# Fitting a nanobody to a Bacteroidota tissue inhibitor of metalloproteinase

The surface our nanobody covers combines a glutamate-rich helix, a tryptophan and neighbouring loops carrying serines and an aspartate. It belongs to a tissue inhibitor of metalloproteinase from Bacteroidota.

Target sequence: MKTTITTLILLLTISIKSLACECPEYELKELDNESYEWSDLVVIGNVIKTGTNYQIEVTETLKGKIETEIIYGTITTEDGVFDGSSFFPDNKGEYLFYLKRTMKNEKAFYLYSQCLGTRPLNLESYPIPLRTDKSKPELIAETESWIDELRKRKK

Starting nanobody: QVQLVESGGGLVQAGGSLRLSCAASGFTYPIFSMRWYRQAPGKEREWVAAIYVSGGSTYYADSVKGRFTISRDNAKNTVYLQMNSLKPEDTAVYYCNVFIFTSETYPYAYWGQGTQVTVSA

Computed backbone of the complex, before any changes:
Amino acid sequence: MKTTITTLILLLTISIKSLACECPEYELKELDNESYEWSDLVVIGNVIKTGTNYQIEVTETLKGKIETEIIYGTITTEDGVFDGSSFFPDNKGEYLFYLKRTMKNEKAFYLYSQCLGTRPLNLESYPIPLRTDKSKPELIAETESWIDELRKRKK
Amino acid sequence: QVQLVESGGGLVQAGGSLRLSCAASGFTYPIFSMRWYRQAPGKEREWVAAIYVSGGSTYYADSVKGRFTISRDNAKNTVYLQMNSLKPEDTAVYYCNVFIFTSETYPYAYWGQGTQVTVSA
Repeated sequence: MKTTITTLILLLTISIKSLACECPEYELKELDNESYEWSDLVVIGNVIKTGTNYQIEVTETLKGKIETEIIYGTITTEDGVFDGSSFFPDNKGEYLFYLKRTMKNEKAFYLYSQCLGTRPLNLESYPIPLRTDKSKPELIAETESWIDELRKRKK
Repeated sequence: QVQLVESGGGLVQAGGSLRLSCAASGFTYPIFSMRWYRQAPGKEREWVAAIYVSGGSTYYADSVKGRFTISRDNAKNTVYLQMNSLKPEDTAVYYCNVFIFTSETYPYAYWGQGTQVTVSA
């Protein structure tokens, strides 16, 4: 009886991990290159409202253009479909965002993917939100270097 | 259903050239990017080059930049890796890889079986 219960709990845990871990693995440089190419908009922005209807106060645009200083997040496509990979920030503060534009009732909304490189910039305060073999100090340093590269590309 | 067929591997002397090909078929979603990876004996697999279908952007690992060129035939969903100035250090199994997005935000990767490249001194 105990062995059966333990086996069932283990099987359920494995199933949950498999569903949550379907994202491809990337080297960090590869991840950031893919995220950049995927995005319509890459920004440094301050999350001022969390949750599925999050809001970002954009402080710097690294790719694309914005119409307003505050942009609106969503987790669904134009058709209202949640794909399981779109996500939302849990915490306020400054992030590097890789965003895809979607239109809802003629208003622009933005999505990001939990499988890509969107991340808080205060990484000392958060678990590493990416699948990477980098330590936190390495991730922080490489993120800063990458942002500098994106600033050079923007011209 | 999905197939990735690599070809063009072989034995070549240092300083020589090879061209790898990977034909992709059976995808029900648009291909987003096509990539080459390699794995040498006793080493971890490493990324080599990528090409993005939209815009045609290319990216290279530092170890191959200037010597390798990734390119794509849009009509045939075939990616190529032109390898020039080959070195013994380039000896590896080379893998083709294709990424799709099944929705706006959900990436999936598919892997080929690999093709051997051996560069003799």

Every structure and effect on binding here is computed, not measured. Numbering is sequential along each chain, and mutations always belong to the binder, whose recognition loops are CDR1, CDR2 and CDR3. Each variant builds on the current lead, initially the starting nanobody, and only improvements carry forward.

## Variant 1

In CDR1, Ser33 grazes target Glu34, and Arg35 forms salt bridges with Glu30 and Glu34. In CDR3, Tyr106 contacts target Glu22 and Ser85. If we introduce Ser33→Asn/Arg35→Lys/Tyr106→Asp, does binding go down?

Prediction: Yes, sharply. No reliable pose emerges. Asp106 may repel target Glu22, but the mutations cannot be judged separately.

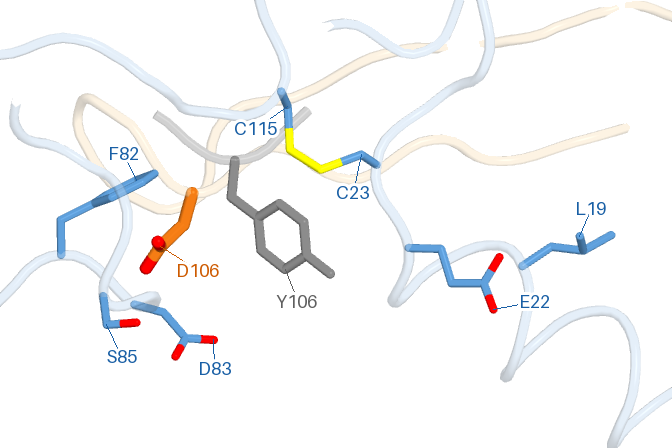
Tyr106→Asp, old side chain gray and new orange, with target residues including Glu22 and Ser85 in blue. Each close-up shows one of several predicted models, with close polar atoms joined by dashes; the text goes by what most predictions agree on, which may be fewer bonds.

## Variant 2

Arg35 pairs with the target's glutamates, CDR2's Tyr52 lies against Glu34 and Glu37, and CDR3's Pro107 rests on Pro24 and Cys115. Is Arg35→Tyr/Tyr52→Glu/Pro107→Tyr beneficial, detrimental or neutral?

Prediction: Strongly detrimental. Placement becomes uncertain, perhaps because removing positive charge and adding negative charge suits an acidic helix poorly.

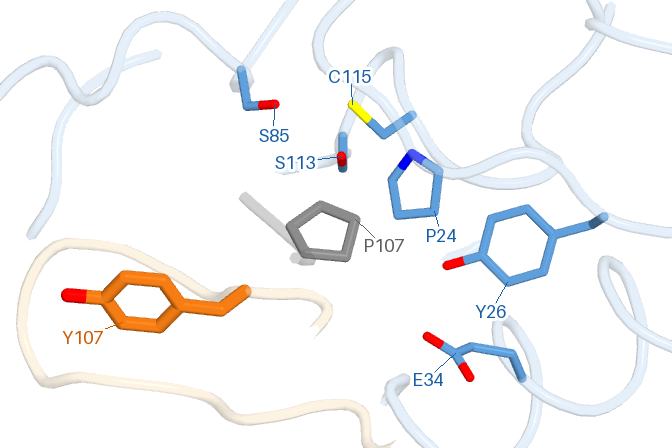
Pro107→Tyr overlaid on the earlier pose, near target Pro24 and Cys115.

## Variant 3

Within CDR3, Ile100 has no consistent partner, Tyr106 hydrogen-bonds to target Glu22, and Ala109 touches target Pro24. Is Ile100→Val/Tyr106→Arg/Ala109→Asp better, worse or a tie?

Prediction: Better, and it becomes the current lead. Arg106 lies against target Ser85, and Asp109 against Pro24. These contacts do not explain the gain, though arginine may complement the acidic surroundings.

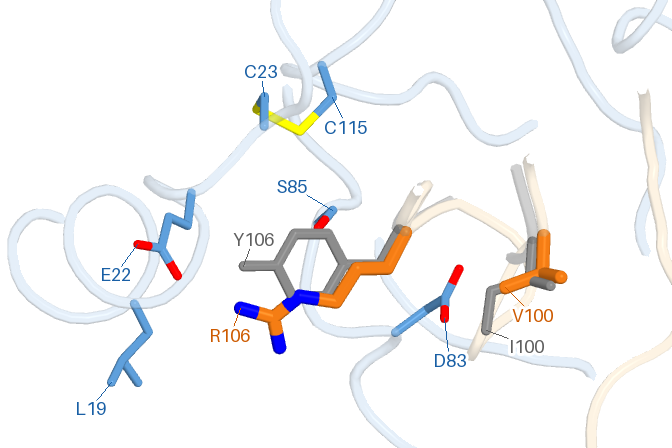
Tyr106→Arg/Ile100→Val with target Glu22, Asp83 and Ser85.

## Variant 4

Glu104's backbone bonds to target Trp38 and Asp83. Thr105 nestles nearby, hydrogen-bonding to Asp83 and the Ser86 backbone, while Arg106 touches Ser85. Does Glu104→Asn/Thr105→Val/Arg106→Asn weaken binding?

Prediction: Yes, greatly. Asn106 gains a hydrogen bond to target Ser85, but Asn104 loses the bond to Asp83. Val105 fills threonine's space without bonding to Asp83 or Ser86, so its missing hydroxyl is a plausible contributor.

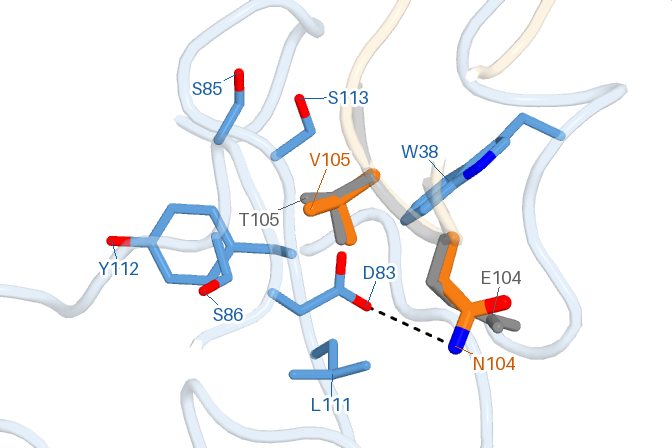
Thr105→Val/Glu104→Asn with target Trp38, Asp83 and Ser86.

## Variant 5

CDR1's Tyr29 makes no lasting contact, whereas Thr105 and Arg106 meet the target loop around Ser85. Which label fits Tyr29→Glu/Thr105→Val/Arg106→Asn: beneficial, detrimental or neutral?

Prediction: Highly detrimental, with no dependable pose. The same hydroxyl and positive charge disappear again, suggesting that either or both matter.

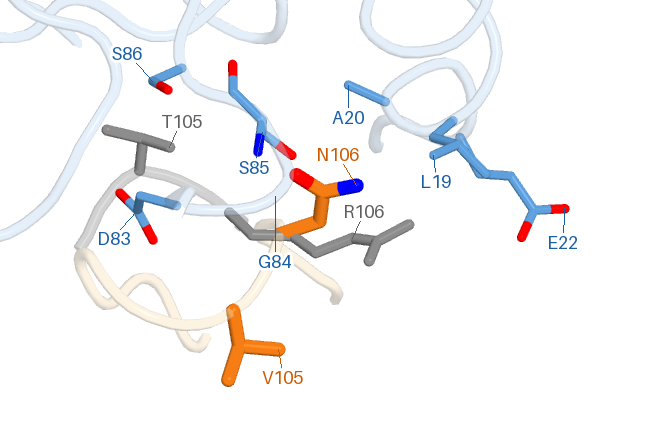
Thr105→Val/Arg106→Asn overlaid on the earlier pose, near target Asp83 and Ser85.

## Variant 6

Ser103 in CDR3 hydrogen-bonds to target Asp83. How would you tag Ser103→Asn: better, worse or tie?

Prediction: Worse. Asn103 only brushes Asp83. Its longer amide probably cannot reproduce the hydroxyl's bonding geometry.

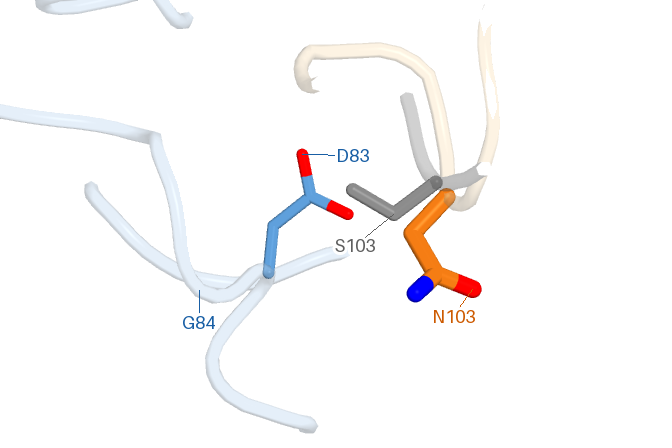
Ser103→Asn with target Asp83 and Gly84.

## Variant 7

Glu104 leans on target Lys100 and Leu111, and Pro107 on Pro24 and Cys115. With Glu104→Asp/Pro107→Leu, does binding fall?

Prediction: Yes, steeply. The complex cannot be modelled confidently. Aspartate's shorter reach or the loss of proline's ring could unsettle CDR3.

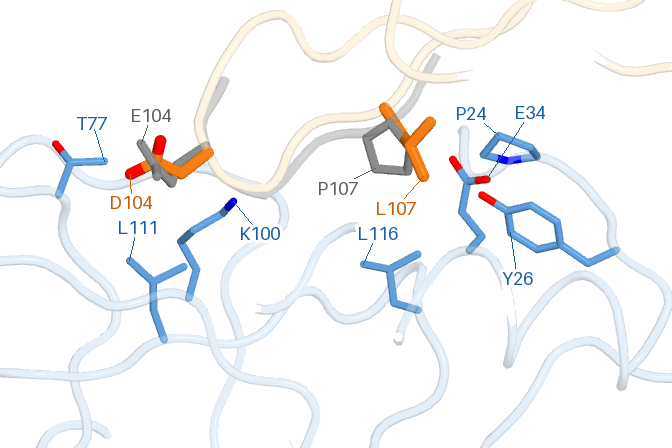
Glu104→Asp/Pro107→Leu with target Pro24, Lys100 and Leu111.

## Variant 8

Now Pro107, seated against target Pro24 and Cys115, changes alone. Is Pro107→Gly beneficial, detrimental or neutral?

Prediction: Severely detrimental, leaving no convincing pose. Glycine removes both a nonpolar surface and a backbone restraint, so proline likely supplies fit, loop shape or both.

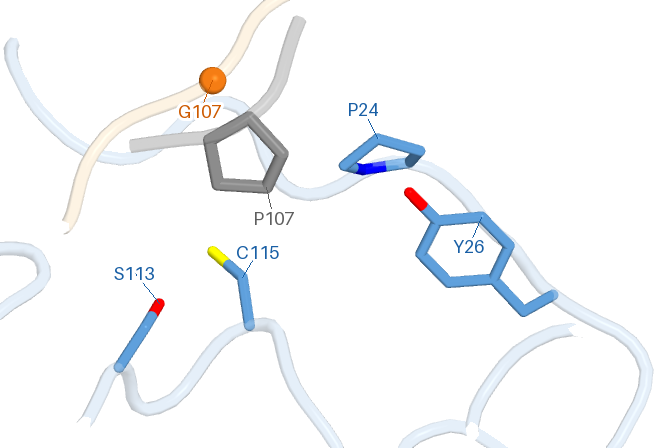
Pro107→Gly with target Pro24 and Cys115.

## Variant 9

Ser103 bonds to target Asp83, and Asp109 touches target Pro24. Does Ser103→Thr/Asp109→Ala come out better, worse or tied?

Prediction: Better, so both mutations enter the current lead. Thr103 keeps the bond, while the restored Ala109 has no steady partner. Binder Tyr59 now reaches target Arg153, and binder Arg106 hydrogen-bonds to Ser85. Threonine's branch may steady the loop, or removing a negative charge may help.

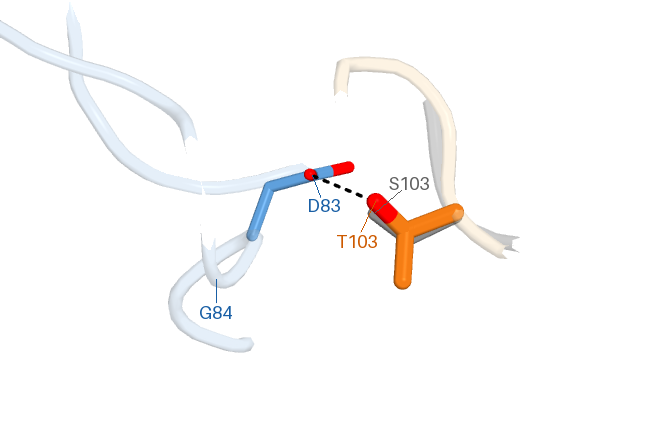
Ser103→Thr with target Asp83 and Gly84.

## Variant 10

Phe32 in CDR1 and Phe101 in CDR3 both touch target Trp38, as does the closely surrounded Thr105. If we make Phe32→Tyr/Phe101→Tyr/Thr105→His, does binding drop?

Prediction: Yes, substantially, and the pose is uncertain. Histidine may crowd threonine's niche, and the added hydroxyls may be costly to bury.

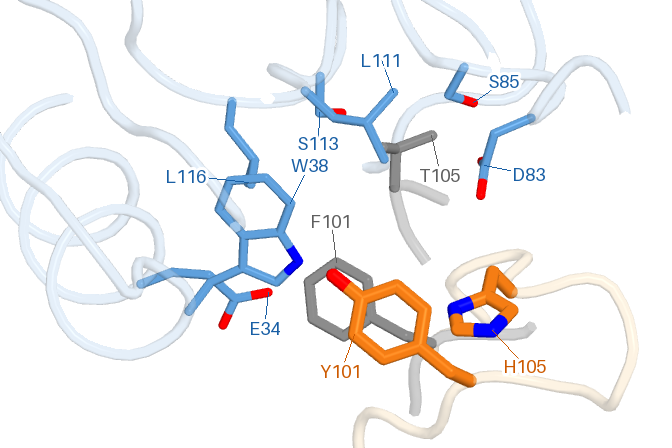
Thr105→His/Phe101→Tyr overlaid on the earlier pose, near target Trp38 and Asp83.

## Variant 11

Arg35 pairs with target Glu30 and Glu34, CDR2's Ser54 skims Glu37, and CDR3's Phe99 contacts Pro24 and Tyr26. Would you call Arg35→Tyr/Ser54→Phe/Phe99→Tyr beneficial, detrimental or neutral?

Prediction: Very detrimental. No trustworthy arrangement appears. Losing arginine's salt bridges is a reasonable suspect, though added bulk elsewhere could contribute.

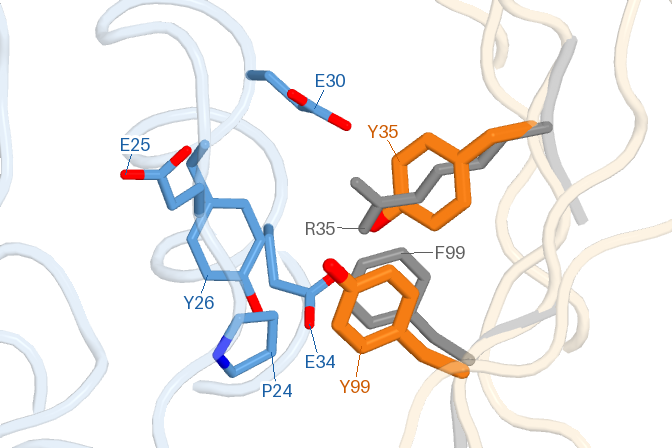
Arg35→Tyr/Phe99→Tyr overlaid on the earlier pose, near target Tyr26, Glu30 and Glu34.

## Variant 12

Phe99 sets its ring against target Pro24 and Tyr26. Is Phe99→Leu better, worse or a tie?

Prediction: Better, making this the current lead. Leu99 contacts target Glu34 instead, and binder Arg35 keeps its salt bridge to Glu30 but loses the one to Glu34. A smaller side chain may fit more easily, although the contacts alone do not explain the improvement.

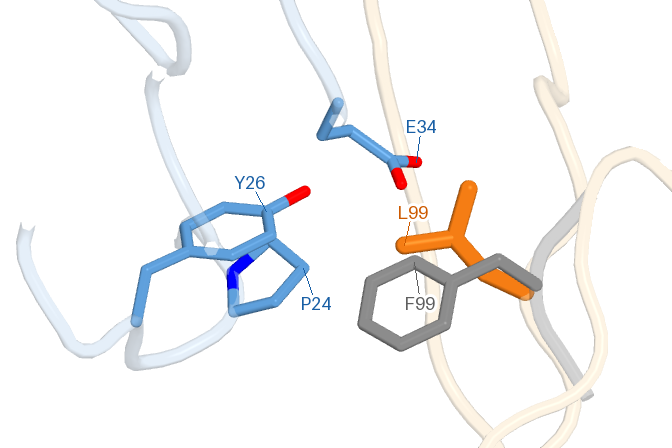
Phe99→Leu with target Pro24, Tyr26 and Glu34.

## Variant 13

Arg35 pairs with target Glu30, and CDR2's Ser57 hydrogen-bonds to target Glu37. Does Arg35→Tyr/Ser57→Gly reduce binding?

Prediction: Yes, heavily. Both interactions vanish, and Tyr35 merely grazes target Tyr26 and Glu34. Binder framework residues Tyr37 and Trp47 also lose their bonds to target Glu30 and Glu27, suggesting that the disruption spreads.

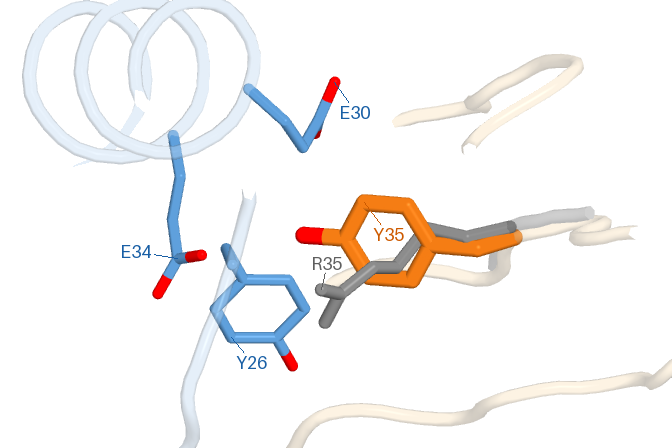
Arg35→Tyr with target Tyr26, Glu30 and Glu34.

## Variant 14

Phe32 covers target Glu34, Glu37 and Trp38, while Thr105 bonds into the Asp83 loop. Is Phe32→Asp/Thr105→His beneficial, detrimental or neutral?

Prediction: Strongly detrimental, without a reliable pose. Aspartate probably repels the glutamates, and histidine may again be too large.

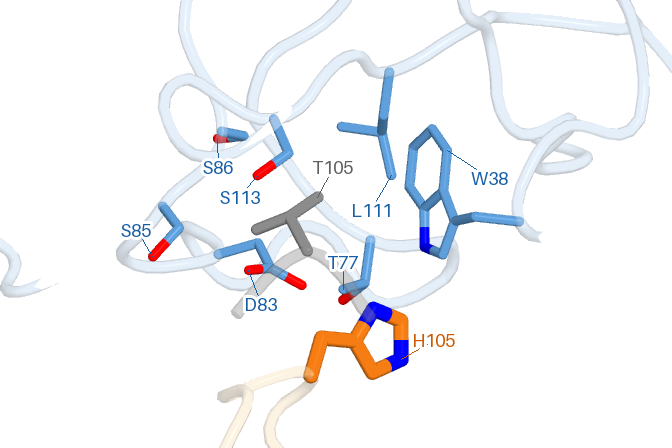
Thr105→His overlaid on the earlier pose, near target Asp83, Ser85 and Ser86.

## Variant 15

Phe101 touches target Trp38 and Leu116, and Thr105 hydrogen-bonds to Asp83, Ser85, Ser86 and Ser113. Which tag suits Phe101→Met/Thr105→Asn: better, worse or tie?

Prediction: Far worse. Of those target partners, Met101 keeps only Trp38 and Asn105 only Asp83. Binder Thr103 and Glu104 also lose their bonds to Asp83. Polarity alone may be insufficient at position 105, though methionine could share the blame.

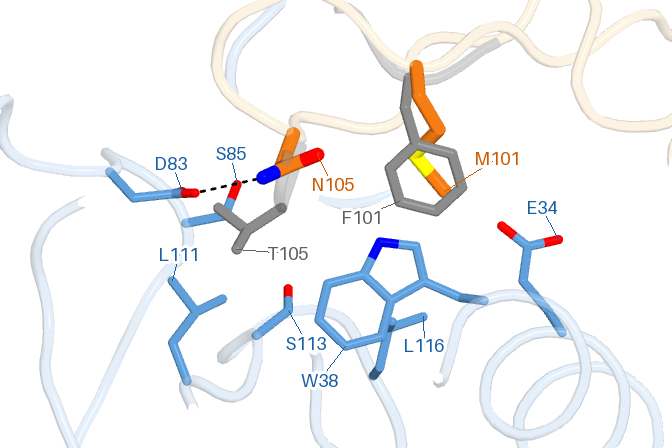
Thr105→Asn/Phe101→Met with target Trp38, Asp83 and Leu116.

## Variant 16

Ser33 now hydrogen-bonds to target Glu34, which Leu99 also touches, and Arg35 pairs with Glu30. If we introduce Ser33→Asp/Arg35→Met/Leu99→Phe, does binding go down?

Prediction: Yes, by a wide margin. Placement is uncertain, plausibly because a more negative CDR1 faces the acidic helix.

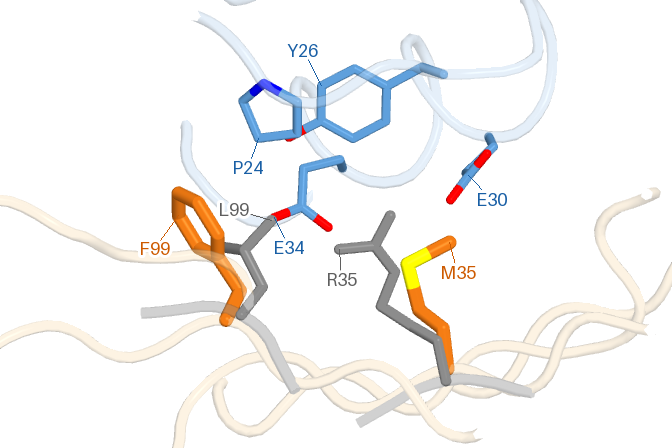
Leu99→Phe/Arg35→Met overlaid on the earlier pose, near target Tyr26, Glu30 and Glu34.

## What does this target want?

The best design is variant 12, predicted to be far better than the start. It carries Phe99→Leu/Ile100→Val/Ser103→Thr/Tyr106→Arg, all in CDR3.

Final nanobody: QVQLVESGGGLVQAGGSLRLSCAASGFTYPIFSMRWYRQAPGKEREWVAAIYVSGGSTYYADSVKGRFTISRDNAKNTVYLQMNSLKPEDTAVYYCNVLVFTTETRPYAYWGQGTQVTVSA

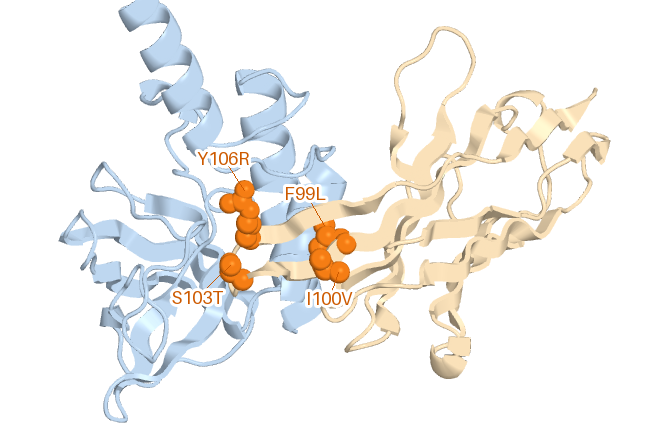
The final complex, target pale blue and binder pale orange, with side chains that differ from the start as orange spheres.

Along the target's acidic helix, the predictions favor a binder with positive Arg35 and hydroxyl donors at Ser33, Tyr37, Tyr52, Ser57 and Tyr59. Binder Phe32 and Phe101 supply nonpolar rings against target Trp38, while position 99 does better with leucine than phenylalanine.

At the target's Asp83 loop, they favor small hydroxyl side chains on the binder, Thr103 and Thr105, followed by positive Arg106 and a rigid Pro107 against target Pro24 and Cys115.

They argue against adding acids opposite the helix's glutamates, or replacing binder Arg35, Thr105 or Pro107. Only positions 99, 103 and 107 are tested alone, so the other preferences are inferences from combined mutations and modelled contacts.